Mutating an antibody Fv against UPF0235 protein KN64_06720

The target was UPF0235 protein KN64_06720 from Sulfurovaceae: MFYSIEQENVTIFIKTQPMASKNEWCGCYGASAIKVRVSAPAVEGSANKELIVFIAKSFKVPKSSVMIESGKSSKLKKVTFPLSEKFQAFVKEMNNGECV

The starting heavy (HC) and light (LC) chains, each numbered sequentially: VH: DVQLQESGPSLVKPSQTLSLTCSVTGDISKIQQISWIRKFPGNRLEYMGYVLSKRHKFYNPSLKSRISITRDTSKNQYYLDLNSVTTEDTATYYCANNPLTYWGQGTLVTVSA VL: DIVLTQSPATLSVTPGNSVSLSCRASQSVKKKLHWYQQKSHESPRLLIKYASRRASGIPSRFRGRGRGTRFRLSINSVETEDFGMYFCQQTKGKLDTFGGGTKLEIK

Predicted starting complex, target first:
Amino acid sequence: MFYSIEQENVTIFIKTQPMASKNEWCGCYGASAIKVRVSAPAVEGSANKELIVFIAKSFKVPKSSVMIESGKSSKLKKVTFPLSEKFQAFVKEMNNGECV
Amino acid sequence: DVQLQESGPSLVKPSQTLSLTCSVTGDISKIQQISWIRKFPGNRLEYMGYVLSKRHKFYNPSLKSRISITRDTSKNQYYLDLNSVTTEDTATYYCANNPLTYWGQGTLVTVSA
Amino acid sequence: DIVLTQSPATLSVTPGNSVSLSCRASQSVKKKLHWYQQKSHESPRLLIKYASRRASGIPSRFRGRGRGTRFRLSINSVETEDFGMYFCQQTKGKLDTFGGGTKLEIK
């Protein structure tokens, strides 16, 4: 599982790949994370900002509600945001969050 | 591993509400959503719906006006309510995780006058 | 809704022989097709997920194949414990649906 939900909030584990030509969801990274290509330099502040914007746009949640809870200086990040109908549809498409 | 157990009445009268509980024990961290599935006489299976949160659920459109699926995370319990039942709602009811790896044992509910 | 049609409805086999069960979808489900076994008075047991991946603890005599609209479950050298009902399920559509089942019985 790459996600969990508590009290209307999503926790997701993300492996970022910076220096990409575009932002995109790439499927599972290992057993418990989802890989995201990020259109930003491999400078953590730049990639983190772009990741937040991409998540907010993908799931139609406020940018200010997207929080990197851990891994700000790492390519493997724990991120939280409000549960939305866009995320519900995304999980269904992504094998109900099952990796492997 | 994870265990699921359905509980509730085995007999319900027409026009009443069918109410079932799914209790989850064991490694509950592997459970993010619970689905309800029923098996009619004659071996036809029907997916009824699931719950992610208070606001984010999915219901089979054929049941949408009659069904409610809820959860109580403090008790690790999930609930099925089916309103205005008829004899056509007689079935064995299962709860299962999503994807459907762990199933409860099932409970037969008969709707009869 | 995506309709799944299983055939045959009943399949009689002598233990030791091999069988193949069919599931056809009314529209493409890609690889989001799963197979279950259900014996009398038991809950469904997941056999194959995503068309071809055996679930944990499932013997290698069970093999799934297919994609799109046509899927098969093969059982090599059927054992006496294999008799029962077999169902396919799709998870591509918004509403999950099941096939009508194939009964595997002793000849």
């Amino acid at each position: 599982m790459f996600y969990s939900i508590e009290q209307e909030n999503v926790t997701i584990f993300i492996k970022t790949q910076p220096m990409a030509s575009k932002n995109e969801w790439c499927g599972c990274y290992g057993a418990s994370a989802i890989k995201v290509r990020v259109s930003a330099p491999a400078v953590e502040g730049s990639a983190n900002k772009e990741l937040i914007v991409f998540i907010a746009k993908s799931f139609k949640v406020p940018k200010s509600s997207v929080m990197i809870e851990s891994g700000k200086s790492s390519k493997l990040k724990k991120v939280t945001f409000p549960l939305s109908e866009k995320f519900q549809a995304f999980v269904k498409e992504m094998n109900n969050g099952e990796c492997v | 591993d994870v265990q699921l157990q359905e509980s509730g009445p085995s007999l319900v009268k027409p026009s009443q509400t069918l109410s079932l509980t799914c209790s989850v024990t064991g490694d509950i961290s592997k459970i993010q959503q619970i689905s309800w599935i029923r098996k009619f006489p004659g071996n036809r299976l029907e997916y009824m719906g699931y719950v992610l949160s208070k606001r984010h659920k999915f219901y089979n459109p054929s049941l949408k006006s009659r069904i409610s699926i809820t959860r109580d995370t403090s008790k690790n319990q999930y609930y099925l309510d089916l309103n205005s039942v008829t004899t056509e709602d007689t079935a064995t009811y299962y709860c299962a995780n999503n994807p459907l790896t762990y199933w409860g044992q099932g409970t037969l509910v008969t709707v009869s006058a | 809704d995506i309709v799944l049609t299983q055939s045959p409805a009943t399949l009689s086999v002598t233990p030791g022989n091999s069988v193949s069960l069919s599931c056809r979808a009314s529209q493409s489900v890609k690889k989001k097709l799963h197979w279950y076994q259900q014996k009398s008075h038991e809950s469904p047991r997941l056999l194959i997920k995503y068309a071809s991946r055996r679930a944990s603890g499932i013997p290698s005599r069970f093999r799934g194949r297919g994609r799109g609209t046509r899927f098969r479950l093969s059982i090599n050298s059927v054992e006496t414990e294999d008799f029962g009902m077999y169902f396919c399920q799709q998870t591509k559509g918004k509403l999950d649906t099941f096939g009508g089942g194939t009964k595997l019985e002793i000849k």

All structures and binding effects described here are model predictions, not experimental findings.

In the first round, the binder with HC Leu52Gly and LC Arg53Leu was expected to bind far less avidly than the parent sequence. Leu52, in CDR-H2, had packed against target Ile5 and Gln88, while Arg53, in CDR-L2, hydrogen-bonded to the backbone of target Val100. The variant could not be placed reliably, and either loss might have been responsible.

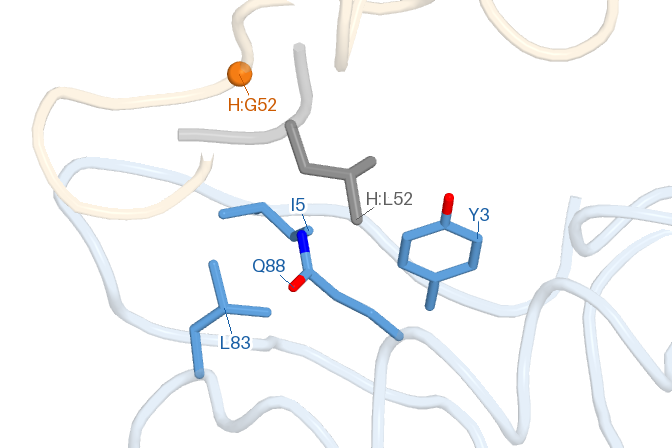
HC Leu52Gly, with the old side chain gray, the new residue orange, and target Tyr3, Ile5, Leu83 and Gln88 blue. These views use one predicted model apiece and draw its polar contacts as dashes; the description keeps to bonds found in a majority of the models.

The binder bearing HC Asn98Ser and LC Gly93Asp was predicted to stick far worse than the parent sequence. Asn98, in CDR-H3, had rested against target Asn96, and Gly93, in CDR-L3, had grazed target Lys92. An acid near a lysine seemed plausible chemistry, but no dependable complex emerged.

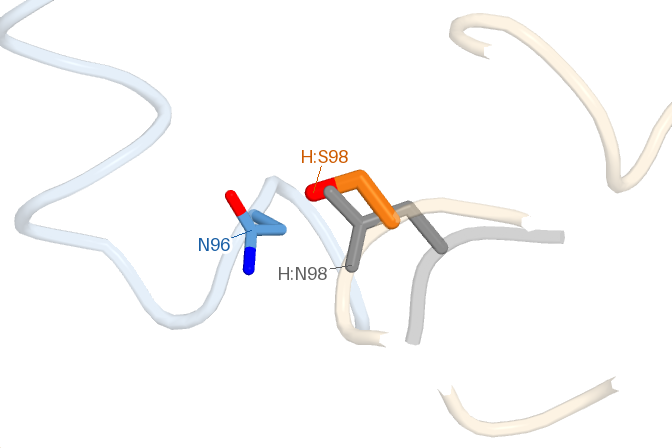
HC Asn98Ser beside target Asn96.

For HC Asn98Trp with LC Tyr50Gln, the computed verdict was a greatly impaired binder. The indole may have been too bulky beside target Asn96, or the CDR-L2 tyrosine's packing on target Asn95 may have been missed. The pose was too uncertain to say.

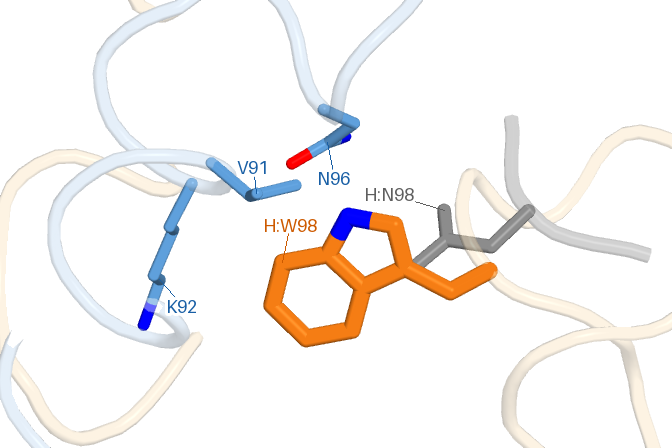
HC Asn98Trp with target Val91, Lys92 and Asn96.

With HC His56Leu and Pro99Asn, the modelled binder bound the target more readily. Leu56, in CDR-H2, kept the histidine's packing against target Leu83, Ser84 and Glu85 and also reached Gln88. In CDR-H3, proline had only leaned on target Glu98, whereas the asparagine amide added hydrogen bonds to it and to Asn96. HC Arg55 also traded its backbone hydrogen bond to target Glu8 for a salt bridge, and bonded to the target's Leu83 backbone. Either mutation could have driven the gain, and both entered the parent sequence.

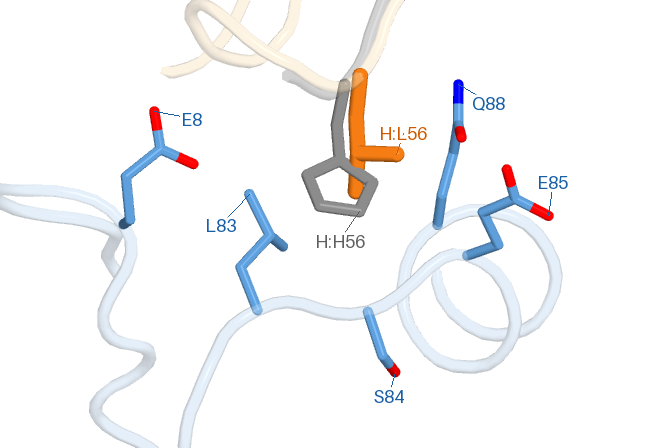
HC His56Leu among target Glu8, Leu83, Ser84, Glu85 and Gln88.

Set against this new parent sequence, HC Asn98Gln was predicted to bind tighter. The backbone hydrogen bond to target Asn96 remained, and the side chain now packed against Asn96 and Met1, suggesting that an extra methylene gave useful reach. Target Glu98 switched partners from HC Asn99 to LC Tyr50. The glutamine was carried forward.

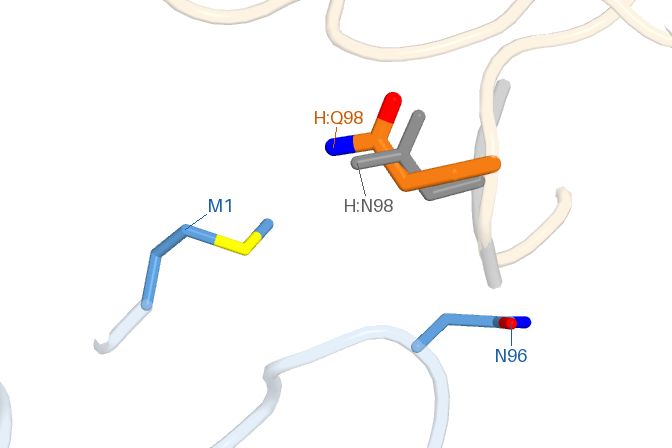
HC Asn98Gln with target Met1 and Asn96.

The binder with LC Lys32Asn was expected to bind much less avidly than the parent sequence. This CDR-L1 lysine had hydrogen-bonded to target Asn95 and the Glu93 backbone, but asparagine only brushed Glu93, probably being too short. The salt bridge from LC framework Lys49 to target Glu98 also disappeared, as did the bond from the HC Lys57 backbone to target Gln88.

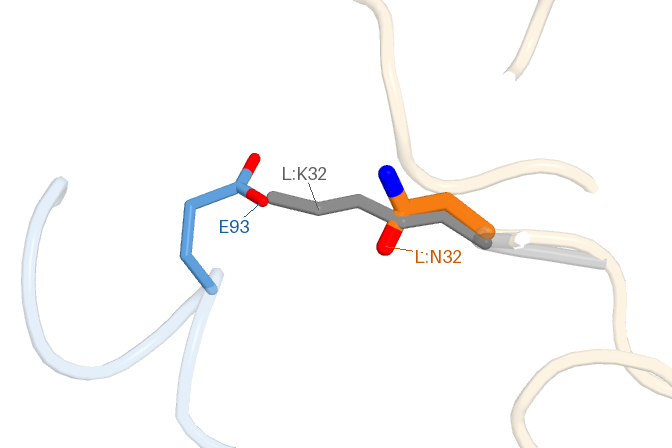
LC Lys32Asn near target Glu93, with the old binder laid onto the new pose.

Bearing HC Tyr50Trp and LC Asp96Val, the binder was predicted to stick worse than the parent sequence. In CDR-H2, tryptophan packed against target Gln88 but lacked the tyrosine's hydrogen bond to it. In CDR-L3, valine gave up the salt bridge to target Lys92 and found no lasting partner. New hydrogen bonds from CDR-H3 apparently did not compensate.

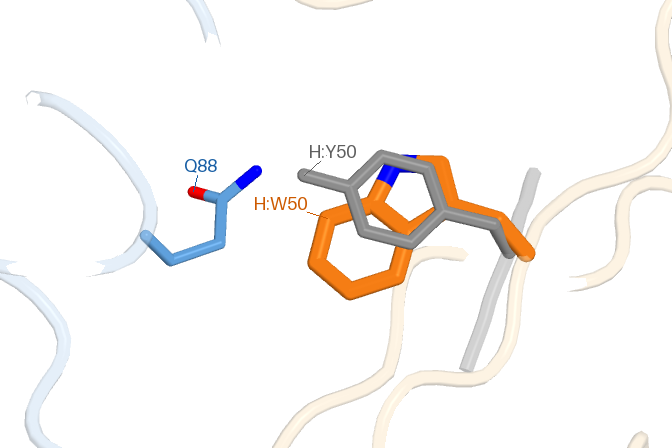
HC Tyr50Trp beside target Gln88.

The computed verdict on HC Arg55Asn with LC Lys94Ile was a severely impaired binder. Arg55 had paired with target Glu8 and bonded to the Leu83 backbone, while the short, neutral asparagine scarcely reached Glu8. LC residue 94 only skimmed target Lys92 before and after, making the arginine the likelier loss, though it was not tested alone.

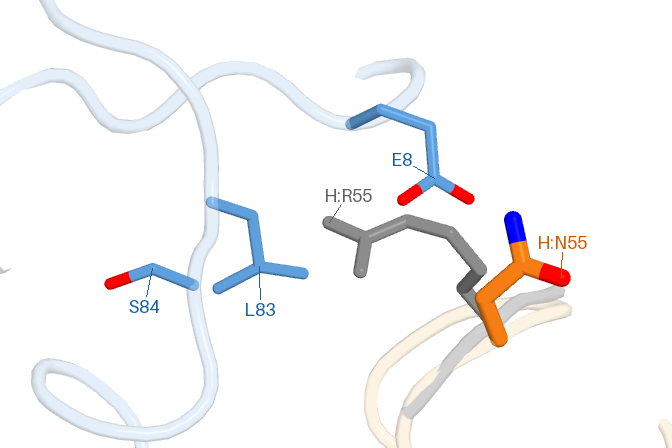
HC Arg55Asn with target Glu8, Leu83 and Ser84.

Given HC Leu52Phe and LC Tyr50Ile, the modelled binder bound far less readily. The leucine had packed against target Gln88, and the tyrosine had lain against target Asn95 and Val100 while hydrogen-bonding to Glu98. Both replacements were hydrophobic but differently shaped, and without a trustworthy pose their effects could not be traced.

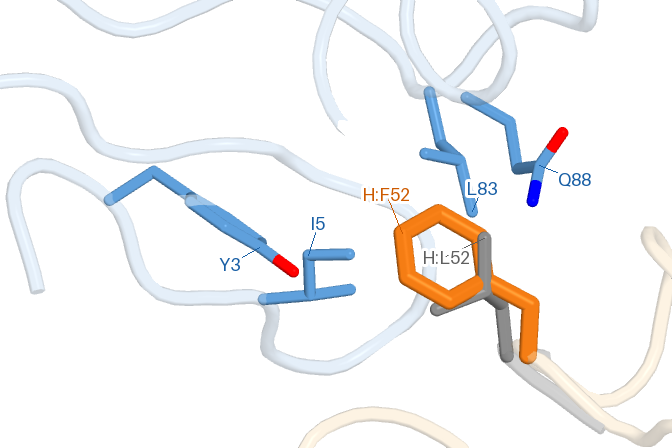
HC Leu52Phe among target Tyr3, Ile5, Leu83 and Gln88.

Compared with the parent sequence, HC Ser53Val was predicted to bind much more weakly. This CDR-H2 serine had hydrogen-bonded to target Glu8, and valine packed against target Ile5 and Leu83 instead. Meanwhile HC Gln32, in CDR-H1, lost its hold on target Ser4 and the Ile5 backbone. The small hydroxyl seemed to serve better here than hydrophobic bulk.

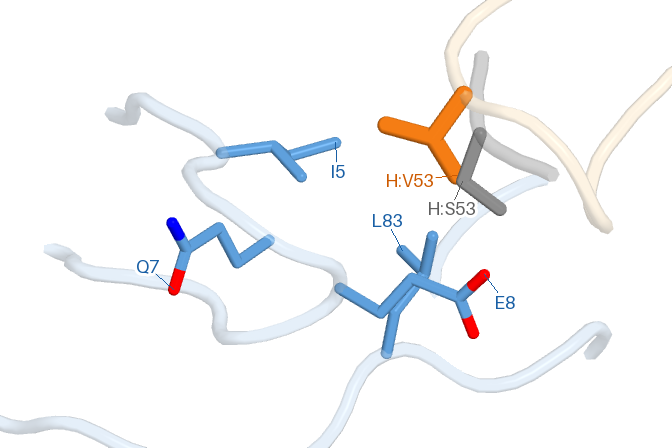
HC Ser53Val with target Ile5, Gln7, Glu8 and Leu83.

The binder with HC Ile34Leu and LC Thr91Ser was expected to bind more avidly than the parent sequence. Neither residue at CDR-H1 position 34 made steady contact with the target, and the CDR-L3 serine simply kept threonine's backbone hydrogen bond to target Lys92. HC Asn99 exchanged its bond to target Asn96 for one to the Asn95 backbone, and packed against Glu98. The loops may have settled differently, but the contacts did not really explain the gain. Both mutations were kept.

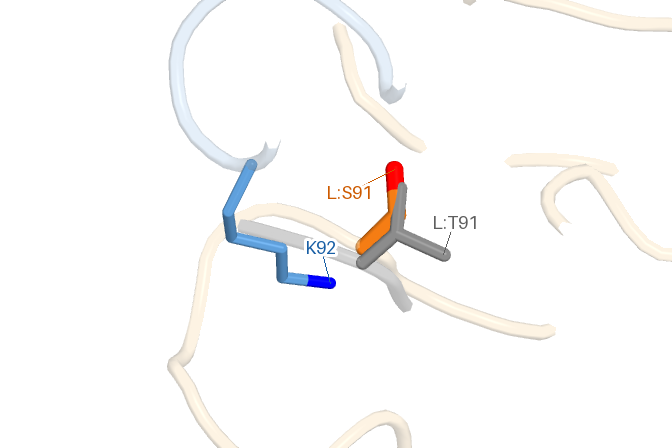
LC Thr91Ser beside target Lys92.

The binder bearing LC Tyr50His and Gly93Tyr was predicted to stick far worse than the updated parent sequence. Histidine held on to target Asn95 but not Val100. Gly93 had by now acquired a backbone hydrogen bond to target Lys92, which tyrosine lost, perhaps because the loop needed glycine's small size or flexibility.

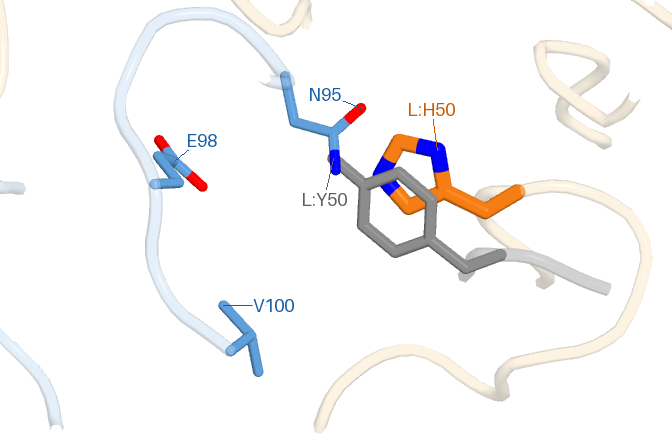
LC Tyr50His with target Asn95, Glu98 and Val100.

For HC Leu56Asn with LC Ser91Gly, the predicted verdict was a badly impaired binder, and no convincing complex formed. A smaller polar group may have covered target Leu83, Ser84, Glu85 and Gln88 poorly, or glycine may have loosened the LC backbone that bonded to target Lys92.

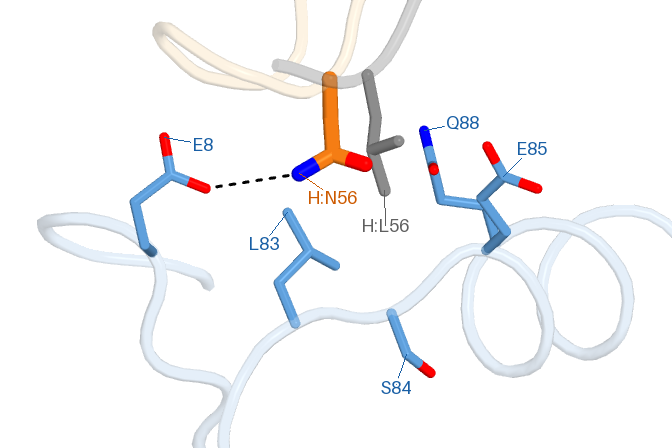
HC Leu56Asn among target Glu8, Leu83, Ser84, Glu85 and Gln88.

With HC Gln33Tyr and LC Asp96Ser, the modelled binder bound much less readily. The CDR-H1 glutamine had only grazed target Tyr3, Val91 and Asn96, and tyrosine gained a hydrogen bond to Asn96. Serine, however, forfeited the salt bridge to target Lys92. As with valine earlier, this suggested that the charge mattered, although neither replacement was made alone.

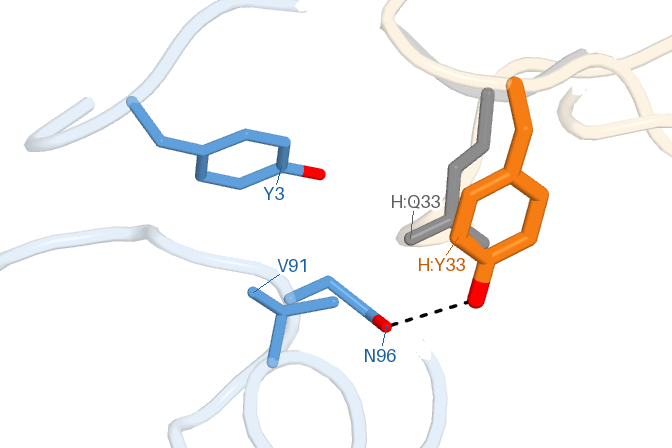
HC Gln33Tyr with target Tyr3, Val91 and Asn96.

LC Tyr50Leu and the parent sequence were predicted to bind about equally well. Leucine kept the packing on target Asn95 and let go of Val100, while HC Asn99 gained hydrogen bonds to target Asn96 and Glu98. The ring therefore looked dispensable, and the histidine variant's decline may have owed more to Gly93Tyr. The parent sequence retained its tyrosine.

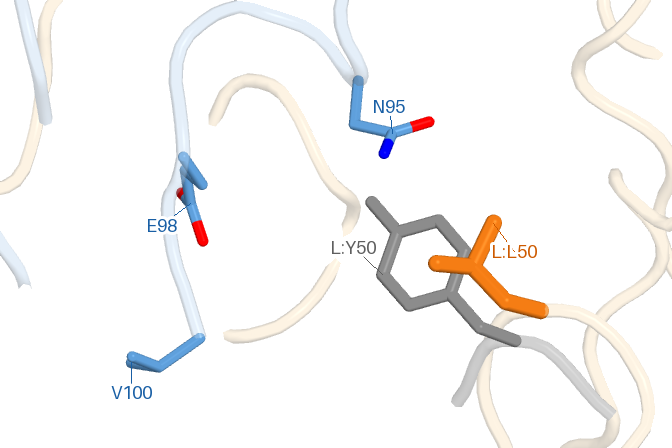
LC Tyr50Leu with target Asn95, Glu98 and Val100.

The binder with HC Ser53Leu was expected to bind far less avidly than the parent sequence, and its pose was unreliable. Like valine, leucine was larger than serine and had no hydroxyl to offer target Glu8, so crowding, the missing hydrogen bond, or both could explain the result.

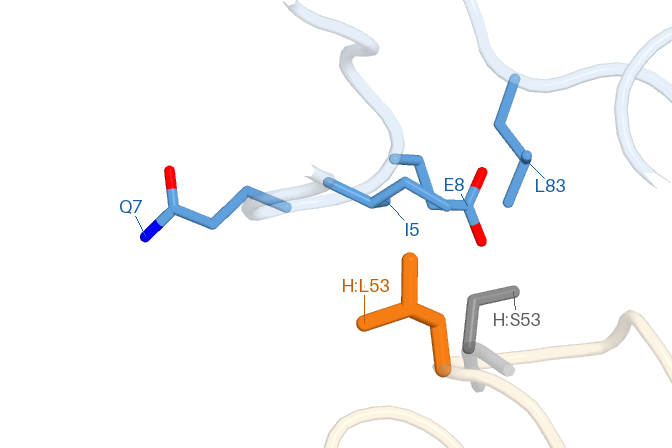
HC Ser53Leu with target Ile5, Gln7, Glu8 and Leu83.

Bearing HC Leu52Tyr, the binder was predicted to stick far worse than the parent sequence. Leucine had spanned target Ile5, Leu83 and Gln88. Tyrosine instead packed against target Tyr3 and Ile5 and bonded to the Ile5 backbone, while HC Gln32 lost that same bond and its packing on Tyr3 and Ser4. The ring apparently displaced a useful neighbor. Together with the glycine and phenylalanine variants, this suggested a site suited to a medium aliphatic side chain.

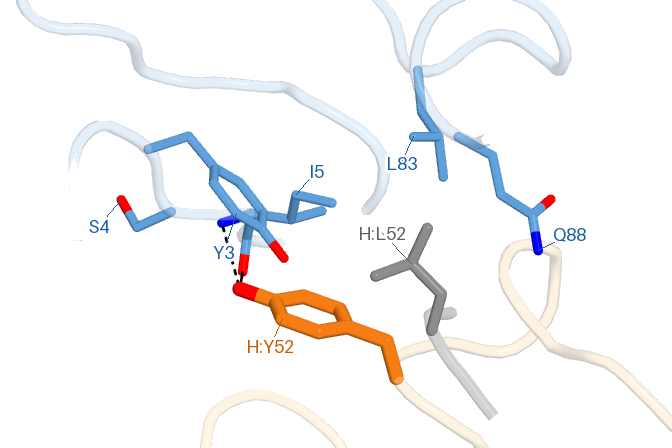
HC Leu52Tyr among target Tyr3, Ser4, Ile5, Leu83 and Gln88.

The best design overall carried HC Ile34Leu, His56Leu, Asn98Gln and Pro99Asn with LC Thr91Ser. It had a confidently modelled interface and was predicted to bind far better than the starting Fv: VH: DVQLQESGPSLVKPSQTLSLTCSVTGDISKIQQLSWIRKFPGNRLEYMGYVLSKRLKFYNPSLKSRISITRDTSKNQYYLDLNSVTTEDTATYYCANQNLTYWGQGTLVTVSA VL: DIVLTQSPATLSVTPGNSVSLSCRASQSVKKKLHWYQQKSHESPRLLIKYASRRASGIPSRFRGRGRGTRFRLSINSVETEDFGMYFCQQSKGKLDTFGGGTKLEIK

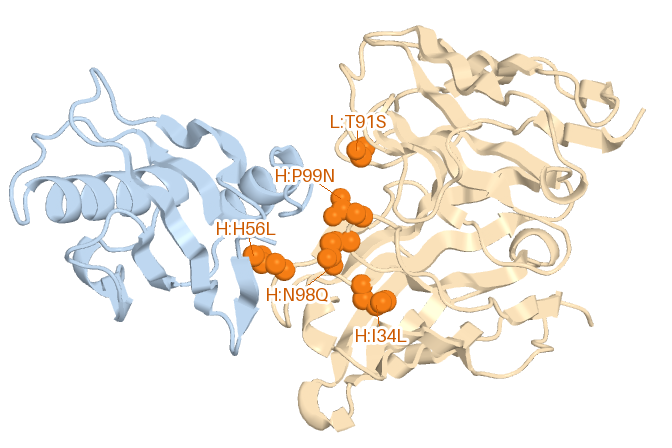
The final complex, with the target pale blue, the binder pale orange, and side chains that differ from the start as orange spheres.

Along the target's N-terminal stretch, the predictions favored HC Gln32 against the Ile5 backbone, with a small hydroxyl at HC 53 and a long cation at HC 55 to meet Glu8. They favored leucines at HC 52 and 56 over the target surface around Leu83 and Gln88, with HC Tyr50 hydrogen-bonding to Gln88.

Toward the target's C-terminus, they favored amides at HC 98 and 99 near Asn95, Asn96 and Glu98, an acid at LC 96 for Lys92, and lysines at LC 32 and 49 for the Glu93 backbone and the Glu98 side chain. LC 50 accepted tyrosine or leucine, while LC 93 seemed best left as glycine. The models argued against aromatics at HC 52, hydrophobic bulk at HC 53, and shortening the charged side chains or neutralizing them, with the firmest evidence at HC 52, HC 53 and LC 32, where mutations were tested singly.